User: The target is a DUF2625 domain-containing protein from Myxococcota: MPVSREDGQRTLESLQVSTRSPMGALAFHTGGLLVDHGWLRILGGGCDEFPRALDRWNHVGATPRCHHGLLIADDLVGGFFAWFREPRTIHYLAPDTLEWEDLGFGYTDWLRWTFTEAFRTFASDFRWDGWEKEVPRADQALGIYPPLFTEKSHISKRARRAVPIDEVWLLINQFADQLRTE

The starting nanobody is: QVQLQESGGGLVQAGSSLRLACAATGSRFRFYDFGWYRQAPGKQRGMVAIINRRGRTDYADSVKGRFTISRDNAKNTVYLQMNSLKPEDTATYYCHAKDLVSPSLNLGDNGYWGQGTQVTVSS

Computed backbone of the complex, before any changes:
């Protein structure tokens, strides 16, 4: 997706990166990427069709949105990808466990992986027939009721409704905190 | 690379039970999807049961209700519990592993097969 030159430059400056890095190049040259029919949203510099920028979504320069590192992508069902500071690898916050899974990728290898059949199979665990017709805007995900972590029923039998992605992030982390204290 | 070693096959009478085990090497067991496949003489290798890394399972129609696939991440082992065995279940059973999350991004052949274990069911 296209990004304005001003938004791409702002994103690079906020992140203090250059276009020589794959993340910097993506943020400067794109508003973000929609992968696999919009299942996966990879953050970039922001644009009208993808109204979240990598730096602003993460609150770069302020209290971070994710204390582990940078949130670099999310999926339709409220899974989140973060580039952790320690270890320096991509982790996935799985919506059915609410646990961060260390995938072992660096950013470049992770980005390549998202274009493979292996990723599509990884993603298919949470899919249902006709999911492509339910893809919301890039700043939304599906709120799922009952939540995936509370029951074992297939997602096709659950209620789904578009919800702002910042609300999904907040709720997922509130539930994760509750599960750890119980 | 992962190496897979099957065990637990043998000769049994119809109606008996067997439990196959597939031991996997390495520290990446939890990221693999596994399956059991079988091949009788003169037949093509066919899926028997699969279990993904999240524990979701699927079965061939011919074994539903009789066979159960499971995984034990602490022991790096996948099992196939086979109950109410029939002569038609006679085959070599193969364990298959697929690494869906590989840091190397070697995308050529990402499936790994064991050497197989023979199951023979006499009537």
């Amino acid at each position: 997706m296209p990004v304005s030159r001003e938004d791409g430059q702002r994103t690079l400056e906020s992140l203090q990166v250059s276009t020589r890095s794959p993340m910097g190049a993506l943020a400067f040259h794109t508003g973000g990427l929609l992968v696999d029919h919009g299942w996966l949203r990879i953050l970039g510099g922001g644009c009208d069709e993808f109204p979240r920028a990598l730096d602003r979504w993460n609150h770069v320069g302020a209290t971070p949105r994710c204390h582990h590192g940078l949130l670099i992508a999310d999926d339709l069902v409220g899974g989140f990808f973060a580039w952790f500071r320690e270890p320096r690898t991509i982790h996935y916050l799985a919506p059915d466990t609410l646990e961060w899974e260390d995938l072992g990728f660096g950013y470049t290898d992770w980005l390549r992986w998202t274009f493979t059949e292996a990723f599509r199979t990884f993603a298919s665990d949470f899919r249902w027939d006709g999911w492509e017709k339910e893809v919301p805007r890039a700043d939304q995900a599906l709120g799922i009721y009952p939540p995936l972590f509370t029951e074992k029923s297939h997602i096709s039998k659950r209620a789904r409704r578009a919800v702002p992605i910042d609300e999904v992030w907040l709720l997922i982390n509130q539930f994760a905190d509750q599960l750890r204290t119980e | 690379q992962v190496q897979l070693q099957e065990s637990g096959g043998g000769l049994v009478q119809a109606g008996s039970s067997l439990r196959l085990a597939c031991a996997a090497t390495g520290s990446r067991f939890r990221f693999y999807d596994f399956g059991w496949y079988r091949q009788a003489p003169g037949k093509q290798r066919g899926m028997v049961a699969i279990i993904n890394r999240r524990g979701r399972t699927d079965y061939a129609d011919s074994v539903k209700g009789r066979f159960t696939i499971s995984r034990d991440n602490a022991k790096n082992t996948v099992y196939l519990q086979m109950n109410s065995l029939k002569p038609e279940d006679t085959a070599t059973y193969y364990c298959h592993a697929k690494d869906l999350v590989s840091p190397s991004l070697n995308l050529g052949d990402n499936g790994y097969w064991g050497q197989g274990t023979q199951v023979t069911v006499s009537s």

Where is the site?

Model: It spans target helix residues, including Trp113, Phe122 and Asp125, and strand and loop residues, including Asp96, Glu101, Leu103 and Phe105. The binder approaches with CDR2 and CDR3. Numbering is sequential along each chain, not an antibody scheme. All structures and binding outcomes here are computed, not measured. Each trial is compared with the parent sequence, the best design so far.

User: What does Ser102His/Leu105Ala do in CDR3?

Model: Predicted binding is about unchanged, so the parent sequence stays. His102 gains a hydrogen bond to the target's Leu103 backbone and packs against its Phe105. Ala105 loses leucine's contacts with target Phe105, Asp109, Arg112 and Trp113. Gain and loss may cancel.

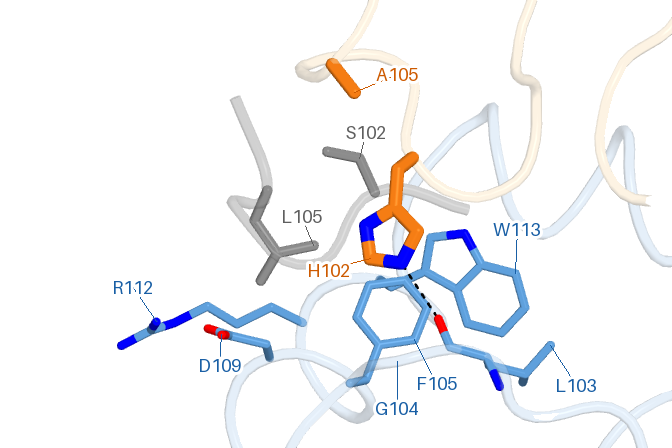
Ser102His/Leu105Ala near target Leu103, Phe105 and Trp113, with old side chains gray, new ones orange and target residues blue. Each close-up shows one of several predicted models, with close polar atoms joined by dashes; the text follows the consensus of the predictions, so the two can differ.

User: And Leu105Phe?

Model: It makes little difference to predicted binding and is not kept. The ring retains target Arg112 and Trp113 but trades Phe105 and Asp109 for Thr116, apparently an even exchange.

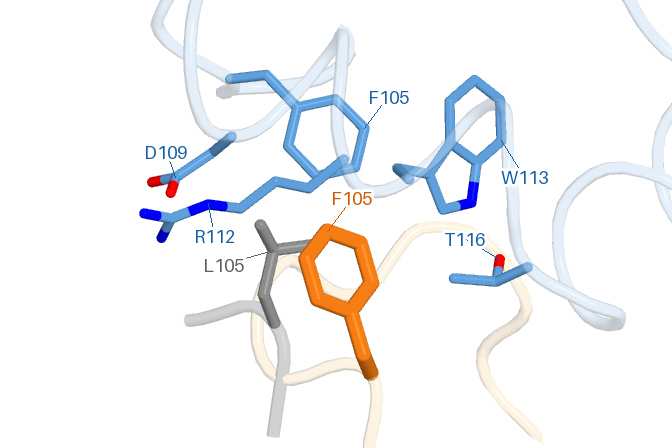
Leu105Phe near target Arg112, Trp113 and Thr116.

User: What about Arg54Glu/Pro103Arg?

Model: The pair is predicted to impair binding severely and is dropped. In CDR2, Arg54 forms salt bridges with target Asp96, Glu101 and Asp125, while CDR3's Pro103 only grazes the target. The variant has no reliable placement. Glutamate would probably be repelled by those acids, though either mutation could contribute.

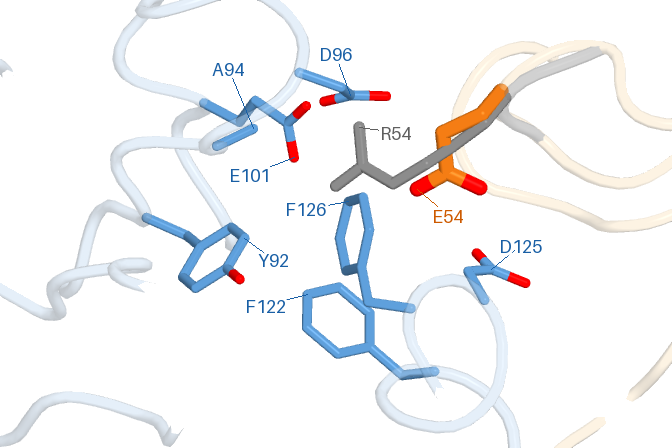
Arg54Glu laid onto the parent's pose, near target Asp96, Glu101 and Asp125.

User: How does Val101Ile/Leu107Arg fare in CDR3?

Model: Predicted binding holds level, and the parent sequence remains. Ile101 keeps valine's contacts with target Leu103, Phe105 and Phe122 and adds Trp113. Arg107 gives up leucine's packing against target Thr116, which could mask a gain.

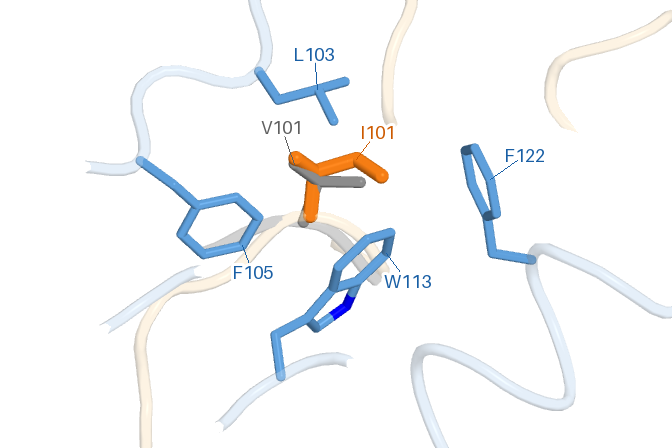
Val101Ile near target Leu103, Phe105, Trp113 and Phe122.

User: And Asp33Asn/Arg54His?

Model: This is predicted to impair binding, so neither mutation stays. CDR1's Asp33 only brushes target Thr121, whereas Arg54 pairs with the acidic cluster. The new complex is too uncertain to read, but histidine, shorter and mostly neutral, seems ill suited to those salt bridges.

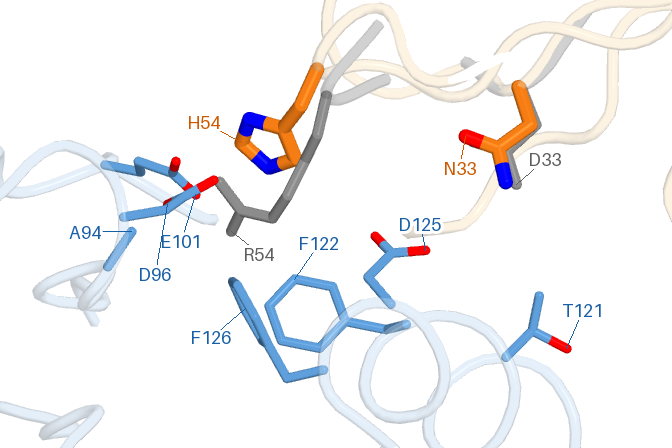
Asp33Asn/Arg54His laid onto the parent's pose, near target Asp96, Glu101, Thr121 and Asp125.

User: What happens with Arg54Lys/Pro103Asp?

Model: It is predicted to impair binding sharply and is discarded. No dependable pose emerges. Lysine keeps the charge but lacks arginine's broad guanidinium group, which can bridge several carboxylates. The binder's new Asp103 might also be unwelcome near target Asp109.

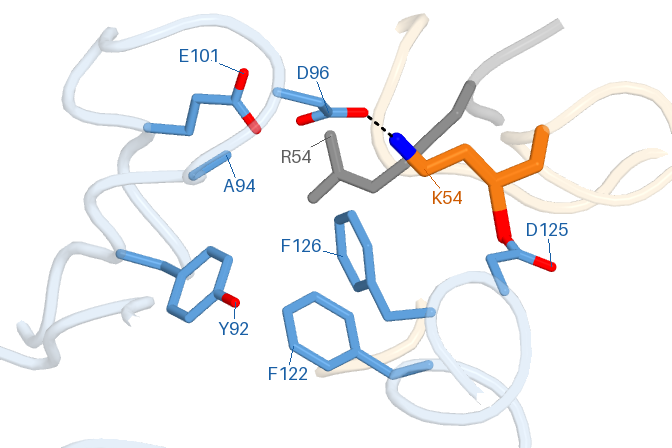
Arg54Lys near target Asp96, Glu101 and Asp125.

User: What does Asn52Arg do in CDR2?

Model: It is predicted to improve binding and enters the parent sequence. Asparagine's hydrogen bond to target Asp125 becomes a salt bridge with added packing. Binder Arg54 gives up its own bridge to Asp125 but keeps Asp96 and Glu101, so sharing the acids between arginines may be the advantage.

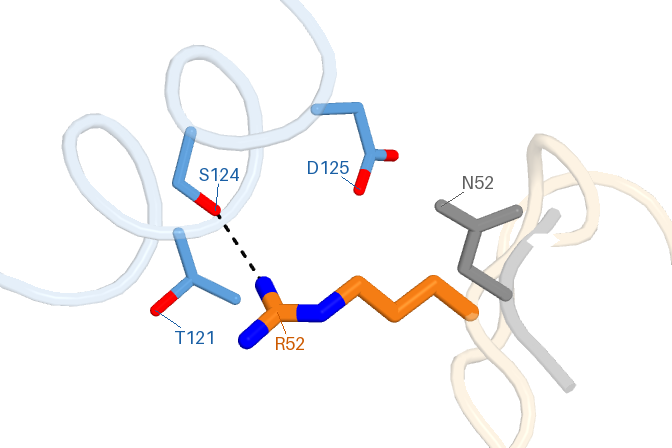
Asn52Arg near target Thr121, Ser124 and Asp125.

User: And Arg54His/Leu100Glu?

Model: Together they are predicted to impair binding heavily, and both are dropped. The variant cannot be placed with confidence. Besides removing Arg54's salt bridges, it puts a charge where CDR3's Leu100 rests against target Ala118 and Thr121. Either could be costly.

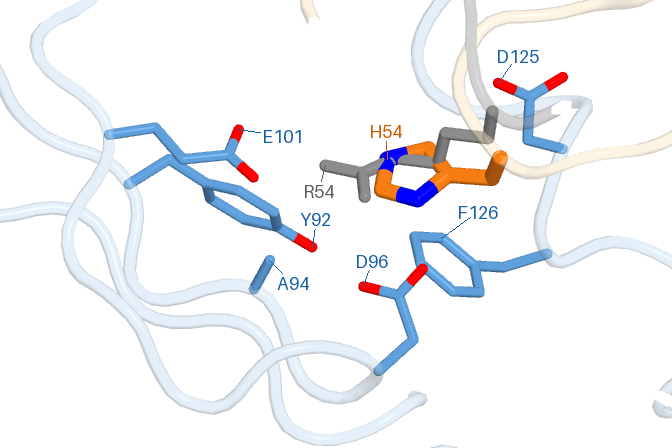
Arg54His near target Asp96, Glu101 and Phe126.

User: How about Val101Leu?

Model: This mutation is predicted to improve binding and is carried forward. Leucine retains valine's contacts and reaches target Trp113, plausibly filling the hydrophobic patch better. Binder Arg30 and Phe31 also engage target Glu101, although binder Arg56 loses contacts with target Ser124 and Asp125.

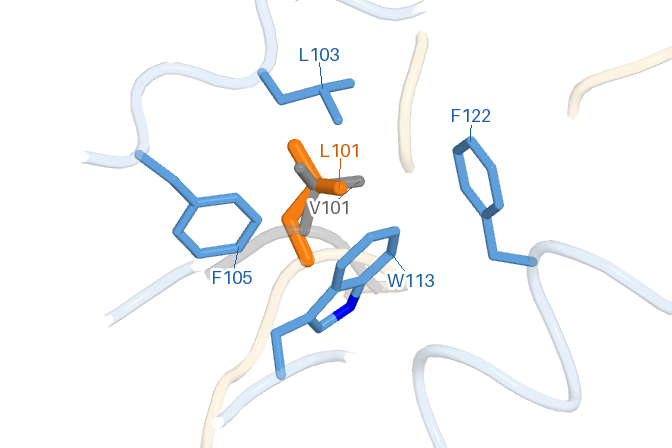
Val101Leu near target Leu103, Phe105, Trp113 and Phe122.

User: What comes of Arg53His/Lys98Leu?

Model: The pair is predicted to improve binding, and both join the parent sequence. In CDR2, His53 keeps arginine's packing against target Phe122 but loses its salt bridge to Glu101. CDR3's residue 98 only skims target Thr121 before and after. These contacts don't explain the gain, and neither mutation can be credited alone.

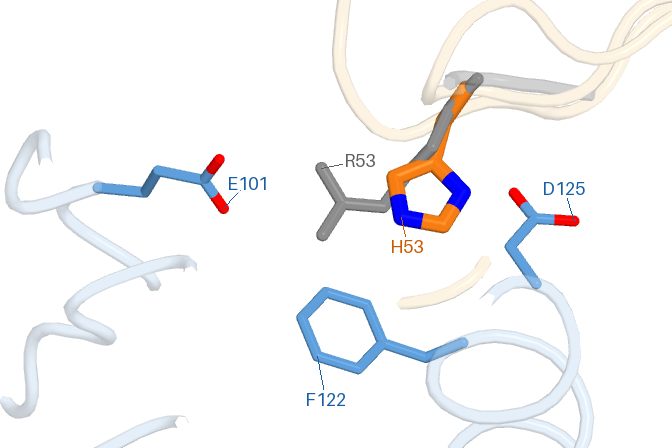
Arg53His near target Glu101, Phe122 and Asp125.

User: And Pro103Val?

Model: Valine is predicted to improve binding, so it stays. Proline makes only glancing contact with target Thr116, while valine settles against target Phe105, Asp109 and Trp113. Wider coverage of the aromatic surface is a likely reason, perhaps helped by a freer backbone.

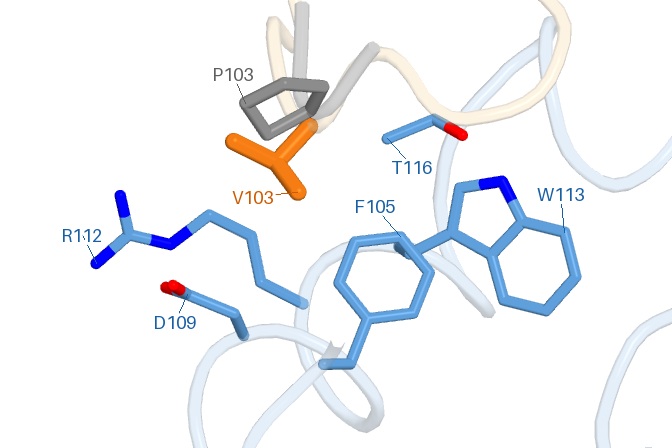
Pro103Val near target Phe105, Asp109 and Trp113.

User: What about Arg30Lys/Asp33Asn in CDR1?

Model: Predicted binding hardly moves, and the parent sequence stands. Lys30 loses arginine's salt bridge to target Glu101, and residue 33 remains marginal beside target Thr121. That bridge may be dispensable, or offset by binder Arg56's new hydrogen bond to target His154.

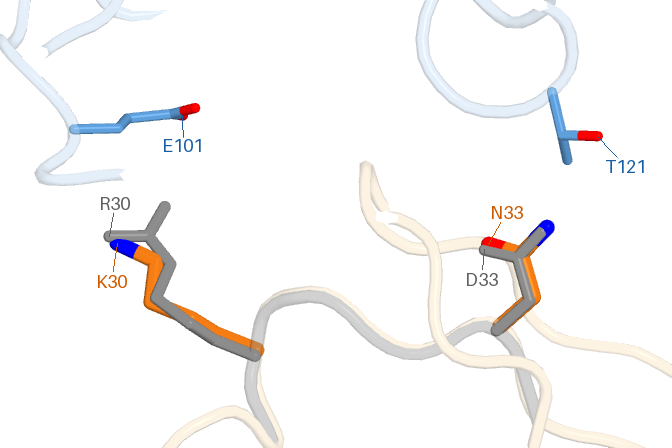
Arg30Lys/Asp33Asn near target Glu101 and Thr121.

User: And Arg54Pro?

Model: It is predicted to impair binding drastically and is not kept. No trustworthy pose remains. Proline cannot reproduce arginine's salt bridges to target Asp96 and Glu101, and may also distort CDR2. This single mutation supports the inference that losing Arg54 hurts the earlier pairs too.

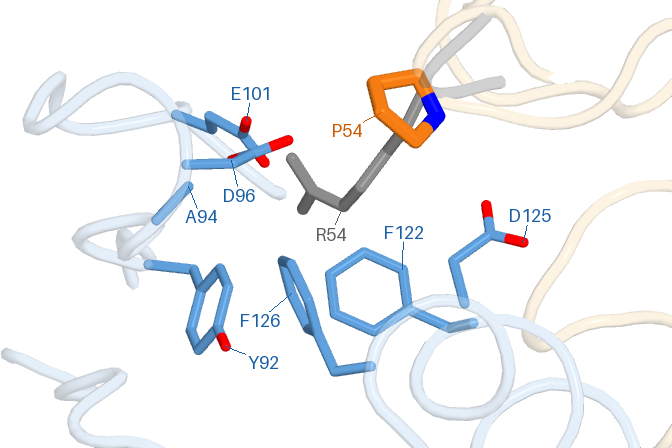
Arg54Pro laid onto the parent's pose, near target Asp96, Glu101 and Phe126.

User: What does Leu101Tyr do?

Model: Tyrosine is predicted to impair binding greatly, so leucine stays. The ring keeps target Leu103, Phe105 and Trp113, adds Phe122 and hydrogen-bonds to target Glu101. Those gains don't explain the drop. However, binder Arg30 loses its salt bridge and Phe31 loses target Asp102 and Leu103, suggesting that the bulkier side chain displaces CDR1.

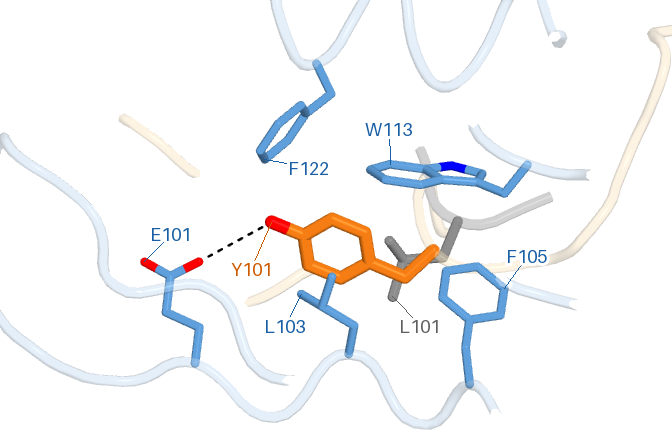
Leu101Tyr near target Glu101, Leu103, Phe105, Trp113 and Phe122.

User: And Asn110Trp in CDR3?

Model: Predicted binding is essentially the same, and the mutation is left out. Asparagine scarcely reaches target Ala118, while tryptophan lies against target Glu117, Ala118 and Thr121. The extra contact brings no evident benefit.

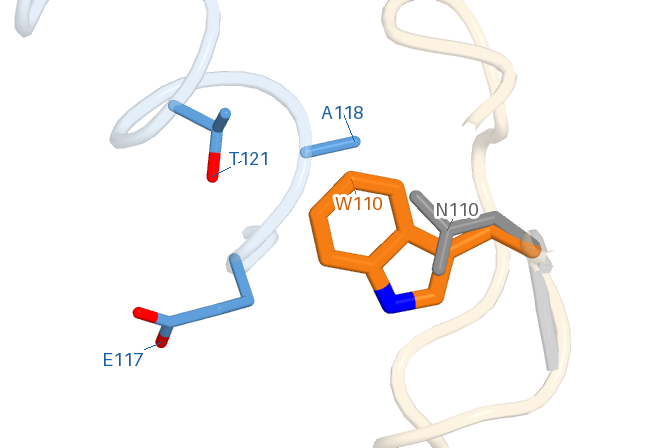
Asn110Trp near target Glu117, Ala118 and Thr121.

User: Which design is best overall?

Model: The one carrying Asn52Arg/Arg53His/Lys98Leu/Val101Leu/Pro103Val. It has a confidently modelled interface and is predicted to bind far better than the start.

Its sequence is: QVQLQESGGGLVQAGSSLRLACAATGSRFRFYDFGWYRQAPGKQRGMVAIIRHRGRTDYADSVKGRFTISRDNAKNTVYLQMNSLKPEDTATYYCHALDLLSVSLNLGDNGYWGQGTQVTVSS

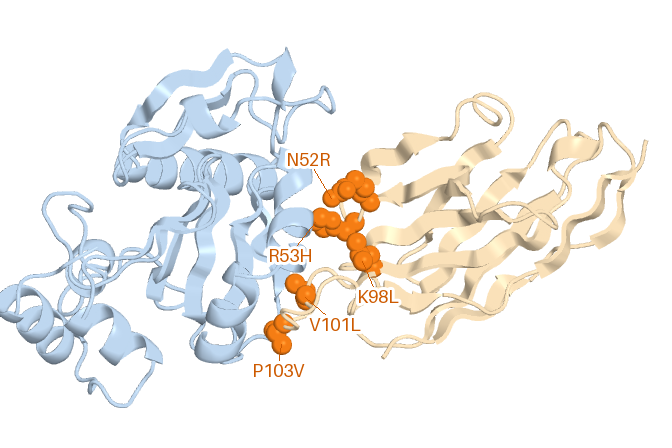
The whole final complex, with the target pale blue, the binder pale orange and side chains that differ from the start as orange spheres.

User: What does this target want from a binder?

Model: The predictions favor arginines in CDR2 facing the target's acids: Arg54 for Asp96 and Glu101, and Arg52 for Asp125. In CDR3, they favor moderately sized aliphatic side chains. Binder Leu101 and Val103 cover the patch around target Phe105 and Trp113, while Leu100 packs against target Thr121 and Phe122 and makes a backbone hydrogen bond to Trp113. Binder His53, against target Phe122, and Leu98 are favored as a pair.

Binder positions 30, 33, 102, 105, 107 and 110 appear more tolerant, though most of that evidence comes from paired mutations. The predictions argue against replacing Arg54, even with lysine, and against tyrosine at binder position 101. Charges at binder positions 100 and 103 are suspect, but appear only alongside the loss of Arg54.